Designing an antibody Fv against a Geovibrionaceae PAS domain-containing protein

Target: METAVQKTREEVVEAFRMMWGTYPAPVMLITYKHEIVAVNELCASYGTPLGVKCSSLGEAGSHSHCVAAEARRSGKPARKVCYVPSMDMVYDGYWIPVEGEYMIHFGNDITEHVDAERYKNLR

Starting Fv: VH: QVQLQQSAAELARPGASVKMSCKASGYTFTDYKIHWVKQRPGQGLEWIGYIKPENGDTEYNQNFKDKTTLTADKSSSTAYMQLNSLTSEDSAVYYCARGITEEILGYWGQGTLVTVSA VL: DIVLTQSPASLAVSLGQRATISCRASESSRAARMGSKNWFQQTPGQPPKLLIYGASFLQSGVPARFSGSGSGTDFSLNIHPMEEDDTAMYFCQQILLGRQTFGGGTKLEIK

The two are predicted to dock like this:
Amino acid sequence: METAVQKTREEVVEAFRMMWGTYPAPVMLITYKHEIVAVNELCASYGTPLGVKCSSLGEAGSHSHCVAAEARRSGKPARKVCYVPSMDMVYDGYWIPVEGEYMIHFGNDITEHVDAERYKNLR
Amino acid sequence: QVQLQQSAAELARPGASVKMSCKASGYTFTDYKIHWVKQRPGQGLEWIGYIKPENGDTEYNQNFKDKTTLTADKSSSTAYMQLNSLTSEDSAVYYCARGITEEILGYWGQGTLVTVSA
Amino acid sequence: DIVLTQSPASLAVSLGQRATISCRASESSRAARMGSKNWFQQTPGQPPKLLIYGASFLQSGVPARFSGSGSGTDFSLNIHPMEEDDTAMYFCQQILLGRQTFGGGTKLEIK
């Protein structure tokens, strides 16, 4: 009788949907190789593809790769505030390692919450 | 292998109704939406709406909300579209489609031709 | 409601040359800019066939001579080299909050 069993992909996806499904910002479940395994409802409503690397999703994806690698390497959450020119947006992004070599990636649009000086400097 | 098999062509008179089917196979029917798309001869593609077979929830293009009814039968893995109050503008090919993910339409039925004539 | 404007409406390209089809969305909101940008090919009597999704990802079984680019409100389909089998209608599409919007289409043929 085993005392611990590594979670299957299906079990991780189910837990992800339960906890993040209706979160009011785009949320992705990715592998440590950055493959998108599942997305929450809002993210799905944009037609976000599965089975591709999240770093391939244009401008925002290409700049977040090294932060995701830091989270993977450390096994601890990583956070970065960055400016996304294509959307004129200040993005507060998170990469959170979870069991089974998966990671939750999400972020919030905080453009309305940064002062003018910080906004100018992030640009 | 994912397949969507649509029902045969329909010939109908103005004012009548038709109901067409889209039978899914090769996957778990309740895991994906079924989208419907209209194409009139020589014209582009118009999205009609979708149904979630799991619970029957629907979303409609506003232009089709009063024209169409989408339903699904889990036991037969079949989605249905009913067109009401037919006019000549309803003469078209109607496609059902499923996403490679929910929303990226990578799998298409062969289409059902509806011809409305007096 | 988003309107997708394709250009040109019709295009004739010599074998082996490059064909480029453009698509522009009428709305520039962040939600519209986030939506997947897709391309479909349709030959007469056939359903649409997905070529490109997410602006630049090639669908399985689609030849490498097809490519897509762009983001936000402007995206394009590129075919190089042009082959006889590529004579078809091409539709751009965008997804916004589950809704599907198609462009008006481009007829592509051999010059």

The site centres on a target helix ending at S45 and Y46, and the loop from G47 to V52 that follows. One flank holds S56 and L57; the other holds M87, M89 and the acidic D109. Antibody residues are numbered sequentially along each chain. All structures and binding effects here are computed, not measured. Each round edits the baseline, the best design so far.

Round 1. With heavy-chain T101M and light-chain R33K/Y53W, predicted affinity falls. In the baseline, heavy-chain T101 rests against target P49 and L50, light-chain Y53 also meets P49, and light-chain R33 hydrogen-bonds to the target S86 backbone. Larger side chains may crowd the proline, but the variant has no reliable pose to show this.

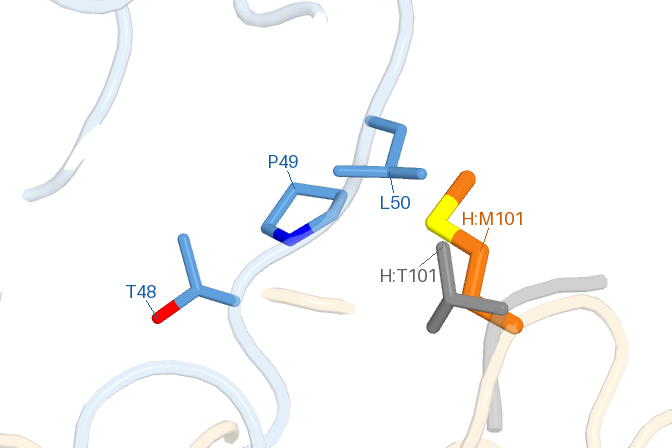
Heavy-chain T101M beside target T48, P49 and L50, with the old side chain gray, the new one orange and target residues blue. Here and below, any dashes link polar atoms that lie close in one sampled model; the text counts only contacts that most of the models share.

Round 2. Light-chain A31G/Y53S makes a much poorer predicted binder, with no trustworthy placement. Light-chain A31 only grazes target Y46, whereas light-chain Y53 lies against target P49. Aromatic rings pack well on proline, so losing this one is a plausible cost, though glycine could also loosen CDR-L1.

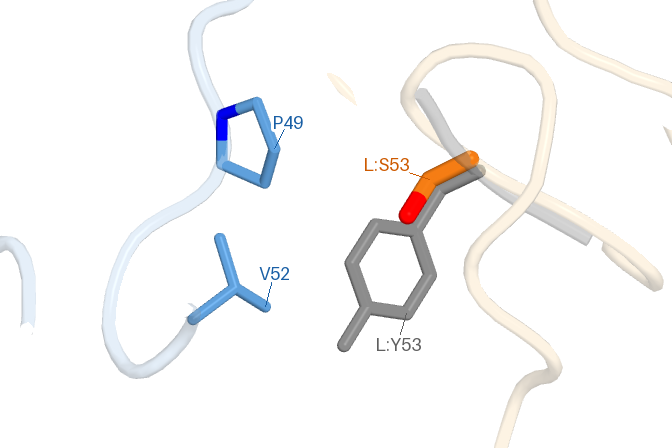
Light-chain Y53S with target P49 and V52.

Round 3. Heavy-chain I104F with light-chain S36I is predicted to be strongly deleterious. Both original residues touch target G47, and the serine also forms a backbone-to-backbone hydrogen bond with target Y46. Glycine allows a close approach that bulkier neighbours may obstruct, although the new contacts are uncertain.

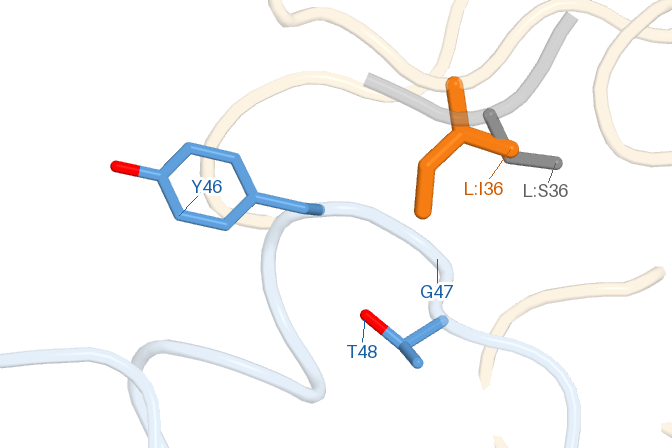
Light-chain S36I overlaid on the baseline pose, with target Y46, G47 and T48.

Round 4. After heavy-chain I104K and light-chain L97N, predicted binding is far weaker and the pose unresolved. The isoleucine covers target G47 and P49, and the leucine, in CDR-L3, lies on target Y46. Charged or polar replacements probably suit these largely nonpolar surfaces poorly.

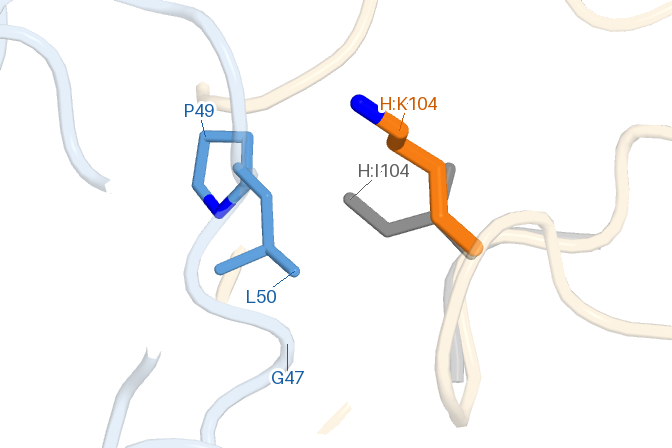
Heavy-chain I104K overlaid on the baseline pose, with target G47, P49 and L50.

Round 5. Light-chain R30V/M34V/G98L lowers predicted affinity. Light-chain R30 forms a salt bridge with target D109 and hydrogen bonds to the target M87 and D88 backbone, none of which a valine side chain can supply. Light-chain M34 covers target Y46 and M87, and light-chain G98 bonds to the target S45 backbone. With three edits and no dependable pose, the cause stays open.

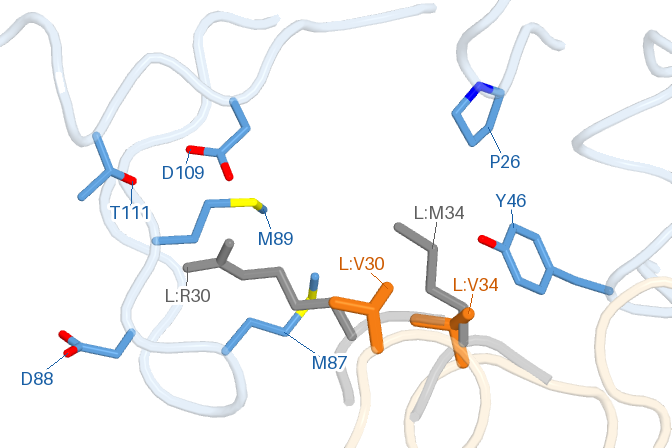
Light-chain R30V/M34V with target P26, Y46, M87, D88, M89, D109 and T111.

Round 6. Light-chain A55T/G98S is predicted to be beneficial and becomes the baseline. The serine keeps glycine's backbone bond to target S45, while the threonine, like the alanine, makes no steady contact. Light-chain A31 and L96 now pack against target Y46, so the gain may be indirect, perhaps through better-seated loops.

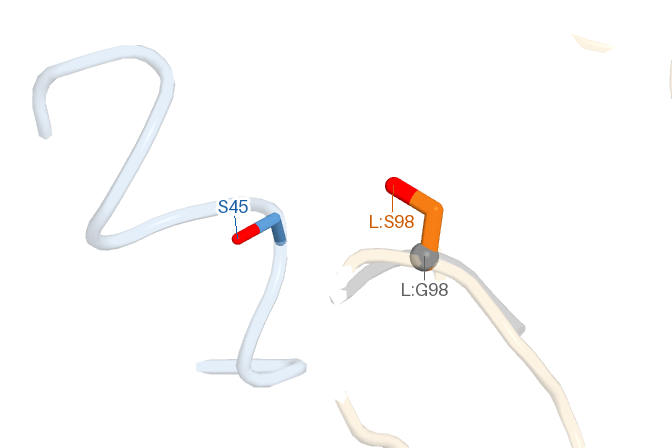
Light-chain G98S beside target S45.

Round 7. Pair heavy-chain T101I with light-chain R30I, and predicted affinity falls sharply. The threonine touches target L50, and the arginine bridges to target D109. No credible pose emerges, but isoleucine offers neither arginine's charge nor its side-chain hydrogen bonds, a likely penalty.

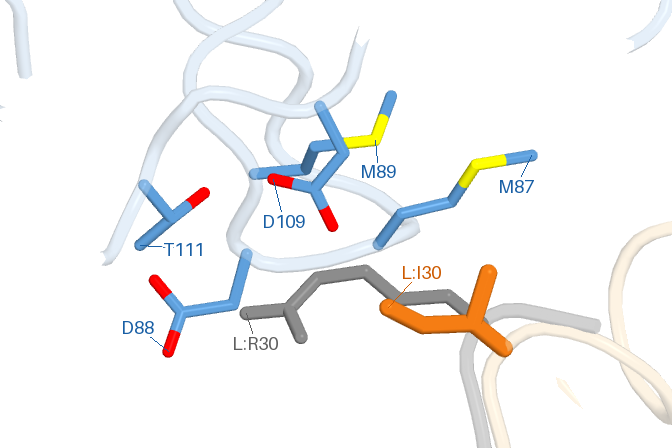
Light-chain R30I with target M87, D88, M89, D109 and T111.

Round 8. Light-chain M34Y/F57N gives a better predicted binder, and both edits carry forward. The tyrosine keeps methionine's packing on target P26 and Y46 but not M87. In CDR-L2, asparagine gives up phenylalanine's packing on target P49 and L57, retains V52 and hydrogen-bonds to target S56. Light-chain T55 now packs on target L57 and bonds to its backbone, while light-chain R30 reaches target T111 and light-chain A31 leaves target Y46. This flank seems to welcome small polar side chains, though neither edit is tested alone.

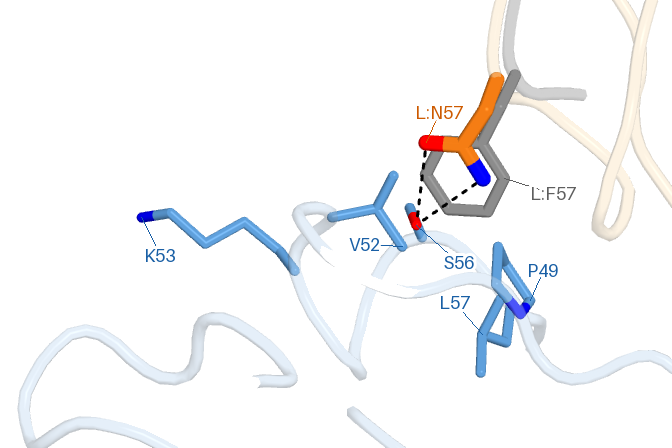
Light-chain F57N with target P49, V52, K53, S56 and L57.

Round 9. With heavy-chain T101N and light-chain R33S/L97Y, predicted binding is stronger, and all three join the baseline. The asparagine packs on target L50, which threonine by now only brushes. The serine touches target M87, as arginine does in the preceding design. The tyrosine preserves the target S45 backbone bond and Y46 packing, and its longer ring also reaches target L42. The added packing may explain the gain.

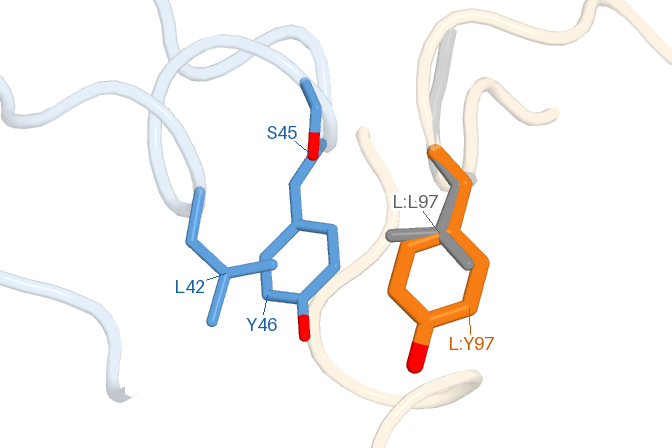
Light-chain L97Y with target L42, S45 and Y46.

Round 10. Light-chain L96Y/S98L is predicted to be neutral, so the baseline stands. The tyrosine covers target Y46 as leucine does, and the new leucine keeps the backbone bond to target S45 while adding packing there. Light-chain R30, however, loses its bonds to the target M87 and D88 backbone, possibly offsetting that gain. Leucine at light-chain 98 is tolerated here, which points toward the valines in round 5.

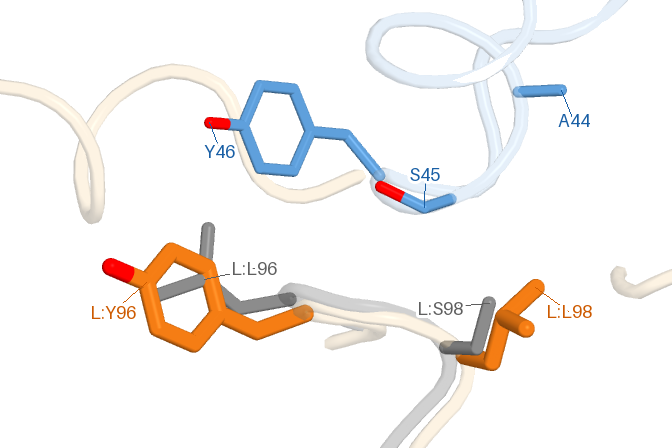
Light-chain L96Y/S98L with target A44, S45 and Y46.

Round 11. Under light-chain R30S/G54I, predicted affinity falls steeply. Serine scarcely reaches target M87, and arginine's salt bridge, hydrogen bonds and packing disappear. The isoleucine packs on target P49 and L57, but heavy-chain I104 and light-chain Y53 both lose P49. New contacts elsewhere, including heavy-chain N101 on that proline, do not compensate. Lost charge pairing and displaced neighbours may both matter.

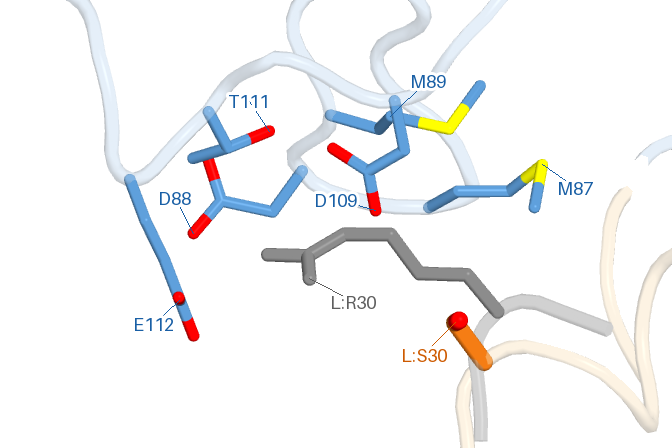
Light-chain R30S with target M87, D88, M89, D109, T111 and E112.

Round 12. Light-chain R30W/S36Y/Y97V yields a far poorer predicted binder that cannot be placed with confidence. Tryptophan cannot form the salt bridge to target D109, tyrosine adds bulk where serine fits against target G47, and valine is probably too short to reach target L42. Any of these could contribute.

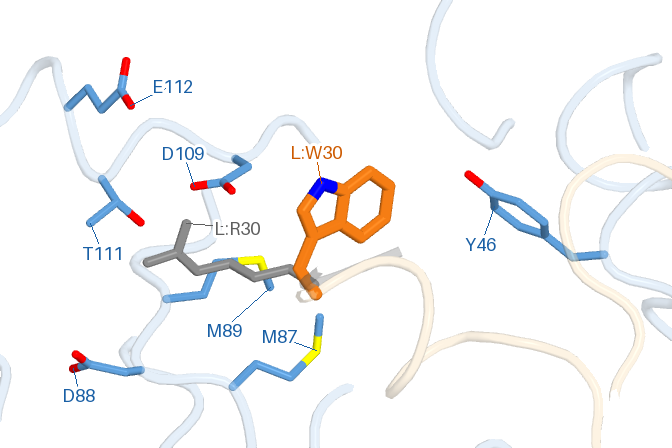
Light-chain R30W with target Y46, M87, D88, M89, D109, T111 and E112.

Round 13. Heavy-chain I104T with light-chain T55N leaves predicted affinity essentially unchanged, and neither is kept. Asparagine reproduces threonine's packing and backbone hydrogen bond at target L57. The new heavy-chain threonine loses target P49 and only skims G47, suggesting that isoleucine's contact is dispensable here. If this position contributed in rounds 3 and 4, size or charge is the likelier reason.

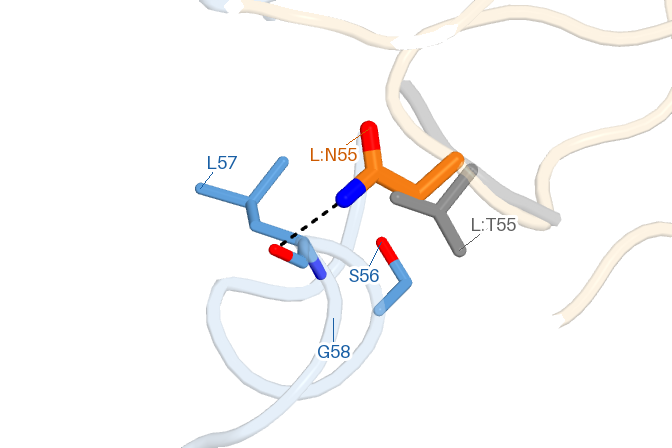
Light-chain T55N with target S56, L57 and G58.

Round 14. Light-chain G54N/Y97W is predicted to be highly deleterious. The glycine sits just off target P49, S56 and L57, where a side chain may intrude, as round 11 also suggests. Tryptophan may overfill tyrosine's place against target L42 and Y46. Without a reliable pose, both explanations remain tentative.

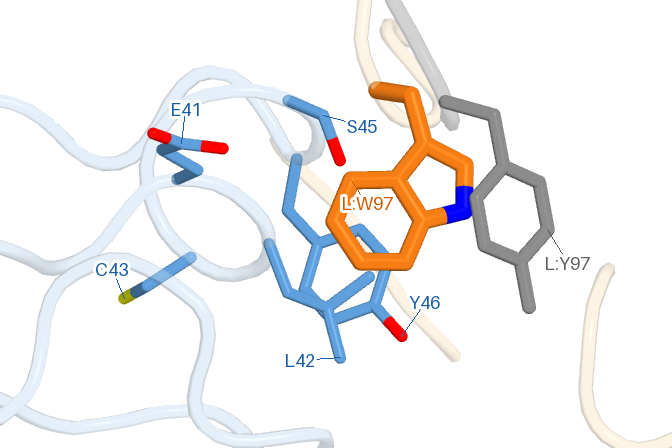
Light-chain Y97W overlaid on the baseline pose, with target E41, L42, C43, S45 and Y46.

The best design comes from round 9, carrying heavy-chain T101N and light-chain R33S/M34Y/A55T/F57N/L97Y/G98S. It is a far better predicted binder than the start, with a confidently modelled interface.

Final Fv: VH: QVQLQQSAAELARPGASVKMSCKASGYTFTDYKIHWVKQRPGQGLEWIGYIKPENGDTEYNQNFKDKTTLTADKSSSTAYMQLNSLTSEDSAVYYCARGINEEILGYWGQGTLVTVSA VL: DIVLTQSPASLAVSLGQRATISCRASESSRAASYGSKNWFQQTPGQPPKLLIYGTSNLQSGVPARFSGSGSGTDFSLNIHPMEEDDTAMYFCQQILYSRQTFGGGTKLEIK

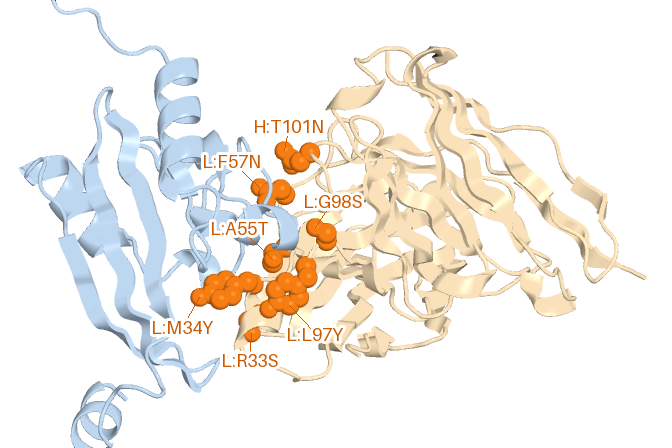
The final complex, with the target pale blue, the binder pale orange and side chains that differ from the start as orange spheres.

The predictions favor an interface carried mainly by the light chain, though edits always came in groups, so each preference is an inference. Target Y46 takes aromatic or aliphatic packing from light-chain Y34, I95, L96 and Y97, the last also reaching target L42. Backbone bonds from light-chain Y97 and S98 hold target S45. Target D109 and the nearby backbone suit light-chain R30, and every variant replacing it loses predicted affinity.

Along the target loop, the predictions favor light-chain Y53 on target P49 and V52, and a compact polar residue at heavy-chain 101 beside target L50. Near target S56 and L57, they favor small hydrogen-bonding side chains at light-chain 55 and 57. They argue against bulk at light-chain 36, any side chain tried at light-chain 54, a large or charged residue at heavy-chain 104, and shrinking or enlarging light-chain Y97.